# Reading the interface of a minibinder for Sm protein F

The target is Sm protein F from Vairimorpha: MNTVQTENPKQFLNRLINKKIRIFLKWGQYYEGVLIEFDKYFNFVLSECKEYDNEFINEMGSIFIRCNNVKTVQEILDL

The starting minibinder is: SNMSKEDKLLEEGYKLMQSLVKKSDDPEEVKRKFFDAFMAKIAEVAKSSPQIADMLKLMLSLYLQLIDKYAAAKAQ

Here is the predicted structure of the unmutated complex.
Amino acid sequence: MNTVQTENPKQFLNRLINKKIRIFLKWGQYYEGVLIEFDKYFNFVLSECKEYDNEFINEMGSIFIRCNNVKTVQEILDL
Amino acid sequence: SNMSKEDKLLEEGYKLMQSLVKKSDDPEEVKRKFFDAFMAKIAEVAKSSPQIADMLKLMLSLYLQLIDKYAAAKAQ
């Protein structure tokens, strides 16, 4: 049985809809929140967001993040 | 009937990744070759469309992560 699957960035993000993710910004801060949606330009809407700059800064609620500010996106694994 | 520019770029990257993965089981070699090819596209686009170049940079970052994920899944 083969369990390894490849996916492109759009498939990756679609799989993460309604899951908690981490978005790293180009200047080093990051957000953790639930991915609500993204558009074809890779702009993001997160909810229940927490803001970090090495350490917790603030709770942000729902936020919109433009692609040009994003360095990368990581899923948060339960381990 | 036109595929969006963004969808075309996603499809091109996906086909490139699949081709490189077929040729090599070494994730570092796959990442290096993918990076070189995709950076050339980014440099070309950046001259006329910084917004699309930013999108491509994020795509590149995600593709490199996915290549590592694929390698990790095979090792398990």

Every structure and binding outcome here is a computer prediction, with no measurement behind it.

## The middle of helix 3 and its neighbours

The first step makes two substitutions in the binder's helix 3, Asp54→Glu and Leu62→Phe. Asp54 rests against the target's Asn68, while Leu62 sits among the target's Pro9, Phe12, Phe42 and Val73. Consider this pair, which is predicted to worsen binding greatly. The variant cannot be placed reliably on the target. A phenyl ring may be too bulky for the leucine's space, although Glu54 could share the blame. The starting design remains the parent sequence, the one each step builds on and is compared with.

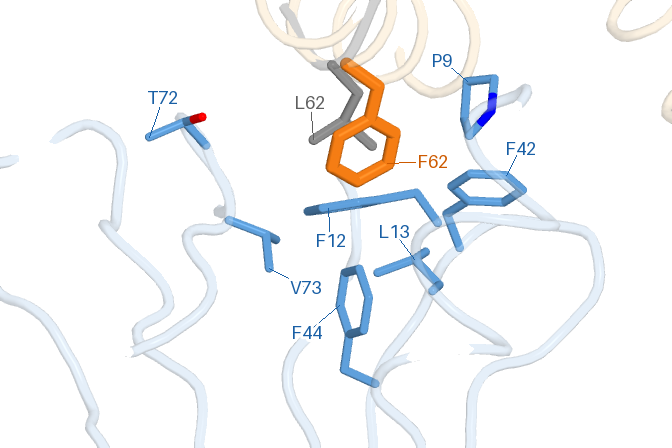
Leu62→Phe, with the old side chain in gray, the new one in orange and target residues, including Pro9, Phe12, Phe42 and Val73, in blue. Only one of the repeated predictions is pictured each time, with dashes for its possible hydrogen bonds; some don't hold up in repeat predictions, and the text doesn't count them.

The next step pairs Leu62→Val with Tyr63→Val, changing the same leucine and a tyrosine that lies against the target's Asn8 and Pro9. Once both valines are in place, the binder is expected to hold the target more loosely. Val62 keeps the target's Pro9 and Phe12 but misses Phe42 and Val73, and Val63 reaches only Pro9. The binder's Leu10 also loses its contacts. Valine seems too short at one or both positions, and neither substitution is kept.

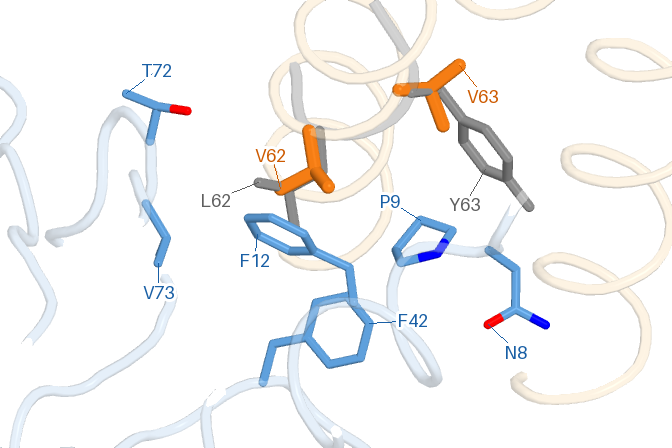
Leu62→Val and Tyr63→Val beside the target's Asn8, Pro9, Phe12, Phe42 and Val73.

Glu6→Pro, in helix 1, comes together with Ser61→Ala. Glu6 only grazes the target's Lys40 and Tyr41, whereas Ser61 hydrogen-bonds to the target's Thr72 and the backbone of Lys71. The modelled complex is tighter than that of the parent sequence, so both substitutions are carried forward. Pro6 settles against the target's Tyr41, as does the binder's Ile52, while Ala61 gives up the hydrogen bonds. Better packing around the tyrosine may outweigh that loss, but this step does not separate the two effects.

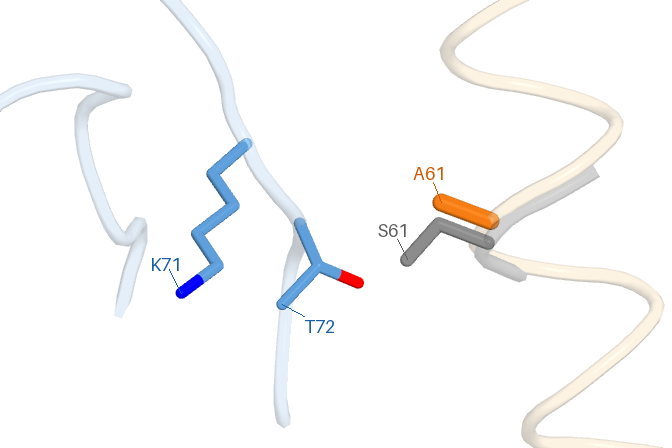
Ser61→Ala beside the target's Lys71 and Thr72.

## Along the target's N-terminal stretch

Lys74→His alters a residue near the end of helix 3 that just brushes the target's Val4. With this substitution, predicted binding holds steady. His74 makes no lasting contact, which suggests that this edge position contributes little. The parent sequence keeps its lysine.

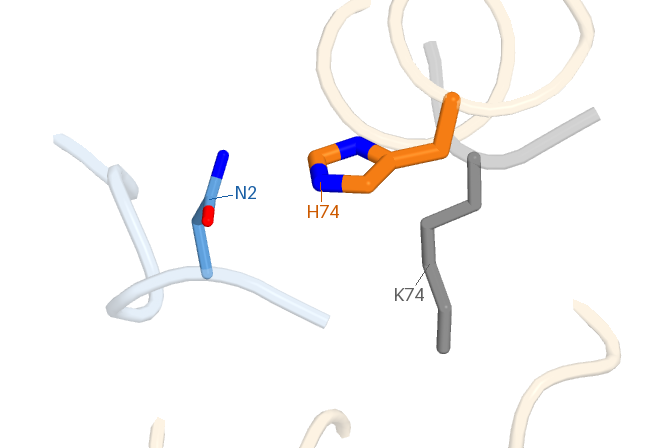
Lys74→His, shown with the target's Asn2.

Leu66→Phe enlarges a side chain that lies against the target's Glu7, Asn8, Pro9 and Phe12. Should phenylalanine take this place, the target is expected to be held about equally tightly. The ring touches the same residues. Elsewhere, gains and losses may cancel: the binder's Met17 reaches the target's Thr6, for example, while its Lys69 loses a salt bridge to the target's Glu7. Leu66 stays.

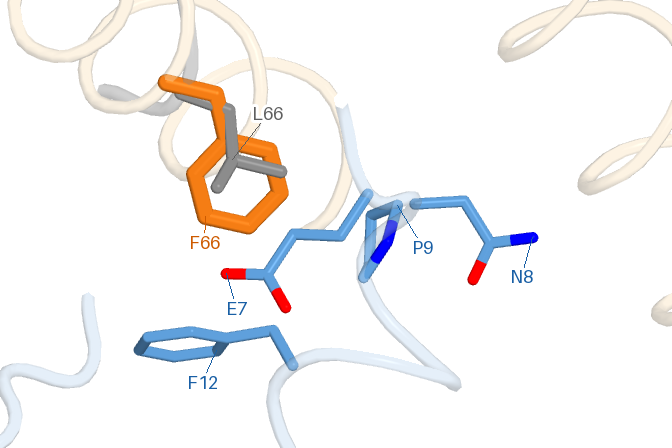
Leu66→Phe against the target's Glu7, Asn8, Pro9 and Phe12.

## Around the target's Pro9 and Phe42

The following step combines Leu10→Ala in helix 1 with Met55→Ile in helix 3. Leu10 touches the target's Pro9 and Lys10, and Met55 touches the target's Tyr41. Consider this combination, which tends to weaken binding in the predictions and is set aside. Ile55 still meets Tyr41, though the binder's Ile52 no longer does, and Ala10 has no stable contact. Losing the leucine's nonpolar surface is a plausible cause, but Ile55 may contribute.

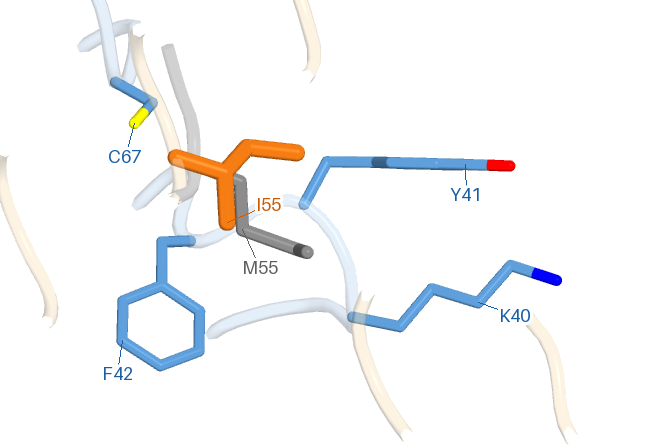
Met55→Ile near the target's Lys40, Tyr41, Phe42 and Cys67.

Leu58→Arg is tried with Leu66→Val. Leu58 nestles among the target's Phe42, Phe44, Cys67 and Val70, and Leu66 covers the target's Glu7 to Pro9 and Phe12. Once these substitutions are made, the binder is predicted to bind far more loosely, and no dependable arrangement of the complex emerges. Burying a charge among nonpolar side chains is costly, so arginine is the likelier culprit, though the smaller Val66 may add to the damage. Both leucines stay.

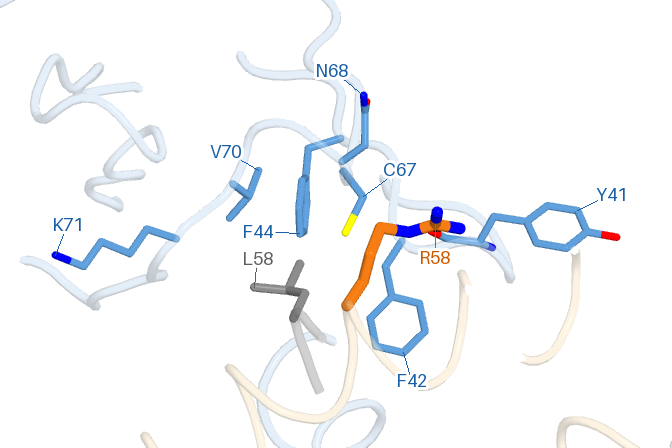
Leu58→Arg among the target's Phe42, Phe44, Cys67 and Val70.

Tyr63→Ile, on its own, replaces the ring that lies on the target's Asn8 and Pro9. The resulting complex is computed to be less tight than that of the parent sequence. Like valine before it, isoleucine touches Pro9 but not Asn8, and the binder's Met59 again loses the target's Phe42. A long, flat ring probably covers this surface better than a β-branched side chain can, and Tyr63 is retained.

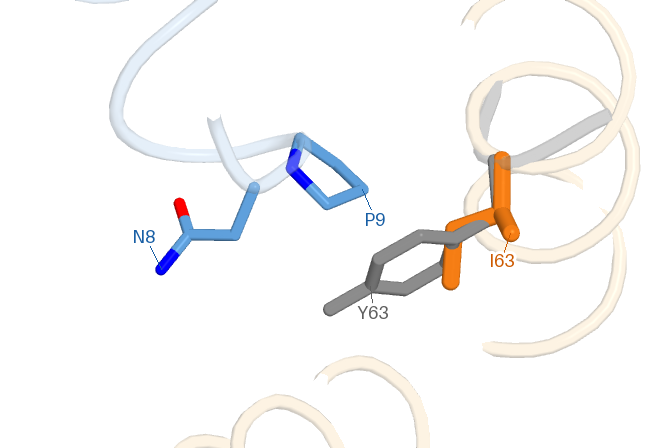
Tyr63→Ile beside the target's Asn8 and Pro9.

Leu62→Phe now joins Tyr63→Val. In the parent sequence, Leu62 contacts the target's Pro9, Phe42 and Val73, and Tyr63 contacts the target's Asn8 and Pro9. With this pair, predicted binding weakens sharply, and the binder's position becomes uncertain. Val63 did less harm alongside Val62, albeit in an earlier parent sequence, which points to crowding by Phe62. The pair is dropped.

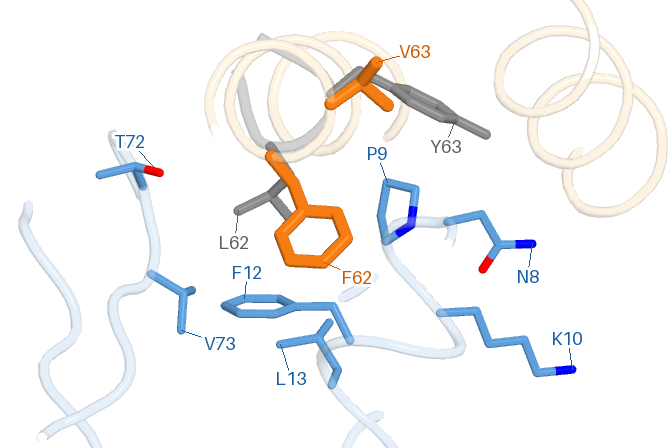
Leu62→Phe and Tyr63→Val, laid onto the pose of the parent sequence, with the target's Asn8, Pro9, Phe12 and Val73.

Leu58→Ala and Ala73→Met shrink one side chain and lengthen another. Leu58 occupies the hydrophobic patch around the target's Phe44, and Ala73 touches the target's Val4. Should both be introduced, the target is expected to be held far more weakly. Ala58 retains the target's Phe42 and Cys67 but cannot reach Phe44 or Val70, and Met73 finds no steady partner. An underfilled patch is the likely main cost, though it is not tested separately. The parent sequence stands.

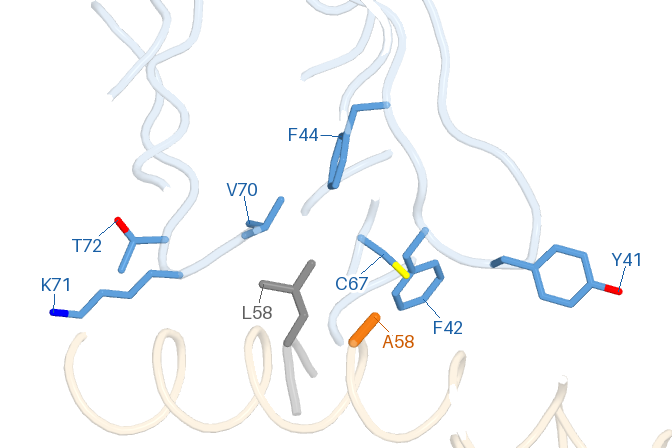
Leu58→Ala facing the target's Phe42, Phe44, Cys67 and Val70.

## The start of helix 3

Ala43→Gly, in helix 2, is paired with Ile52→Leu. Ala43 has no regular contact with the target, while Ile52 leans on the target's Tyr41. Consider these substitutions, which tend to leave computed binding alone. Gly43 likewise stays clear of the target, and Leu52 still meets Tyr41, so either isomer seems acceptable there. Neither change is kept at this step.

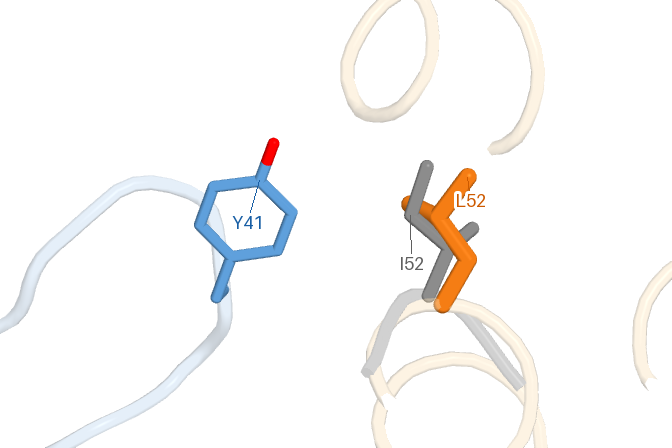
Ile52→Leu beside the target's Tyr41.

Next come Asp54→Gln and Leu58→Glu. Asp54 lies against the target's Asn68, and Leu58 against the target's Phe42, Phe44, Cys67 and Val70. Once the binder carries both, its predicted grip is far looser, and it cannot be positioned with confidence. As with arginine, a charge at position 58 probably suits the nonpolar surroundings poorly, although the part played by Gln54 is unknown. The variant is discarded.

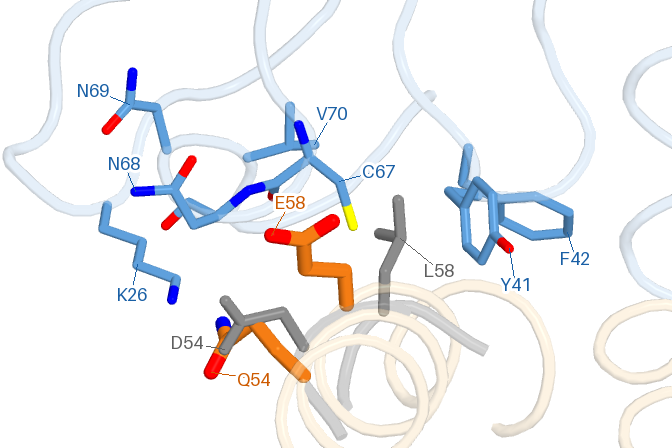
Leu58→Glu and Asp54→Gln, laid onto the pose of the parent sequence, with the target's Lys26, Phe42, Cys67, Asn68 and Val70.

Met55→Thr puts a short, hydroxyl-bearing side chain where methionine rests on the target's Tyr41. The complex with this variant is predicted to be tighter, and Thr55 enters the parent sequence. It hydrogen-bonds to the backbone of Tyr41 and touches both that residue and the target's Phe42, while the binder's Asp54 gains a salt bridge to the target's Lys26. Isoleucine, also β-branched, made no such hydrogen bond, so the hydroxyl is probably what helps.

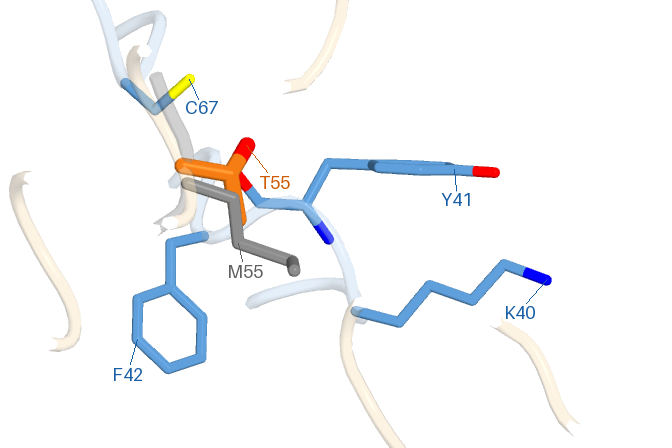
Met55→Thr with the target's Lys40, Tyr41, Phe42 and Cys67.

## The central turns of helix 3

Met59→Leu changes a residue in contact with the target's Phe42. With leucine here, modelled binding weakens. Leu59 keeps that contact and adds the target's Pro9, but the neighbouring binder residue Leu58 loses its own contact with Phe42. A branched side chain may disturb packing that flexible methionine accommodates. Met59 stays.

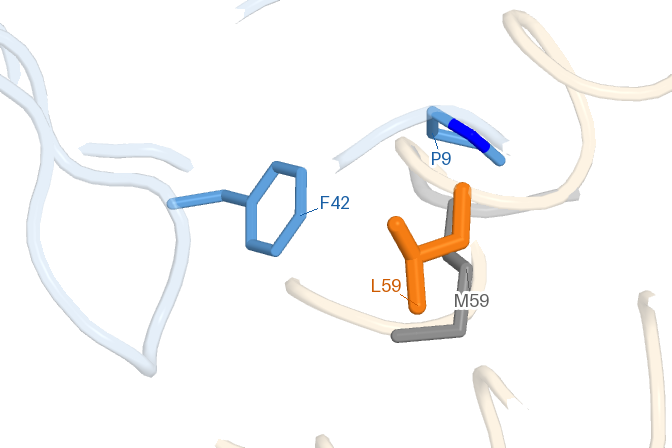
Met59→Leu with the target's Pro9 and Phe42.

Ile52→Leu returns, this time with Ala61→Ser. Ile52 sits against the target's Tyr41, and Ala61 scarcely reaches the target's Lys71. Should the pair be adopted, the target is expected to be held more tightly, and so both join the parent sequence. Ser61 restores the hydrogen bonds to the target's Thr72 and Lys71 backbone, while Leu52 only skims Tyr41. Leu52 made little difference in its earlier pairing, so serine probably supplies the gain. That also suggests that the earlier benefit of Glu6→Pro with Ser61→Ala came from proline.

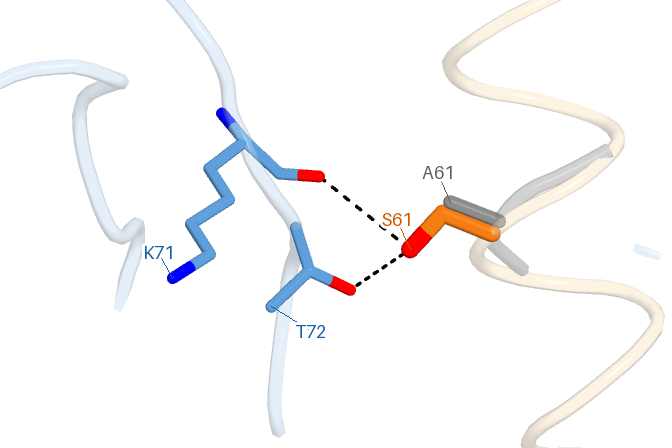
Ala61→Ser beside the target's Lys71 and Thr72.

Leu58→Val and Leu62→Tyr alter two leucines that share the target's Phe42. The first also touches the target's Phe44, Cys67 and Val70, and the second its Pro9 and Val73. Consider this exchange, which is predicted to worsen binding severely and is not kept. No trustworthy bound structure results. Valine may leave a gap while tyrosine crowds its site, in line with the earlier Ala58 and Phe62 variants.

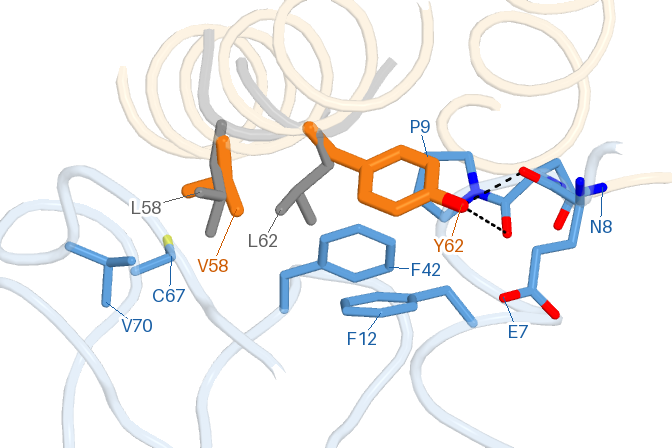
Leu62→Tyr and Leu58→Val among the target's Pro9, Phe12, Phe42, Cys67 and Val70.

Lys57→Glu reverses the charge of a residue that has no persistent contact with the target. Once glutamate is in place, the binder is computed to bind more loosely. Glu57 does form a salt bridge with the target's Lys26, while the binder's Tyr70 loses contact with the target's Gln5. These contacts do not clearly explain the decline. Lys57 is retained.

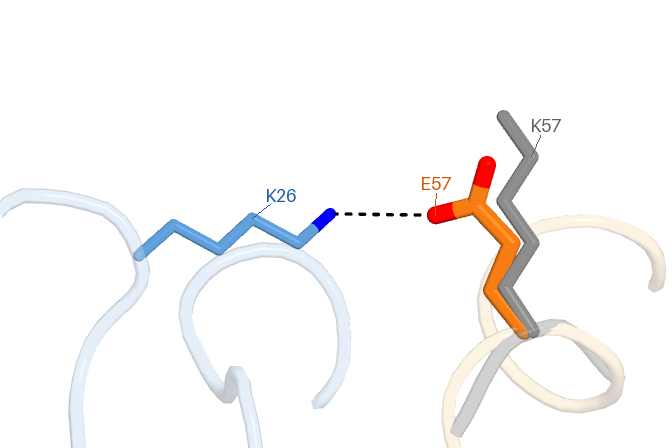
Lys57→Glu near the target's Lys26.

Met59→Trp puts a large ring system where methionine meets the target's Phe42. The predicted complex is far less tight than that of the parent sequence. Trp59 touches the target's Pro9 and Phe42, but the binder's Thr55 loses Phe42. As with leucine, added contact seems to come at a neighbour's expense, though that alone may not account for so large a drop. Met59 stays.

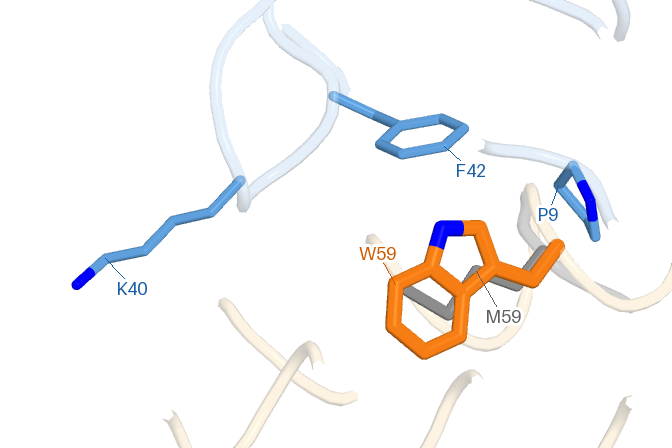
Met59→Trp with the target's Pro9, Lys40 and Phe42.

## The whole interface

The highest-ranked design in the series is: SNMSKPDKLLEEGYKLMQSLVKKSDDPEEVKRKFFDAFMAKIAEVAKSSPQLADTLKLMLSLYLQLIDKYAAAKAQ

It differs from the start by Glu6→Pro, Ile52→Leu and Met55→Thr, with serine back at position 61. Its predicted binding is far better than that of the start, and its interface is modelled with confidence.

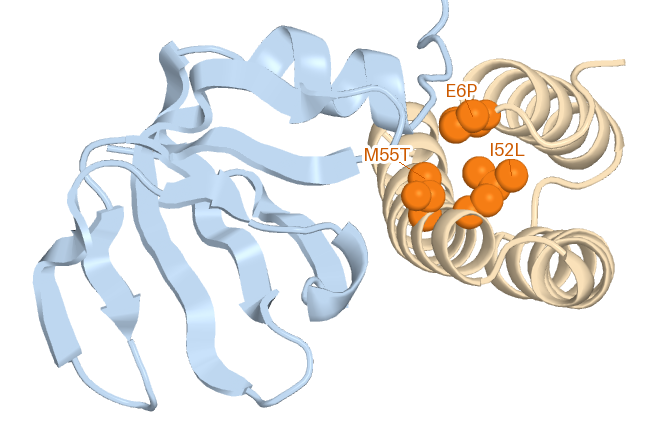
The whole final complex, with the target in pale blue, the binder in pale orange and the side chains that differ from the start as orange spheres.

The predictions favor a binder whose helix 3 presents closely fitted nonpolar side chains: Leu58 against the target's Phe42, Phe44, Cys67 and Val70, Leu62 against its Pro9, Phe42 and Val73, and a flexible Met59 beside them. Over the target's Asn8 and Pro9, they favor the binder's aromatic Tyr63 and probably Leu10, while position 66 accepts leucine or phenylalanine.

Around this core, they favor small hydroxyl side chains that reach the target's backbone, with Thr55 bonding to Tyr41 and, less directly established, Ser61 bonding to Lys71. Proline at binder position 6 appears to add useful packing on the target's Tyr41.

The predictions argue against charged or smaller residues at position 58 and against aromatic or smaller ones at 62, although all of these were tried alongside another substitution. They also disfavor leucine or tryptophan at 59, β-branched residues at 63, and glutamate at 57, where even a new salt bridge comes with weaker predicted binding.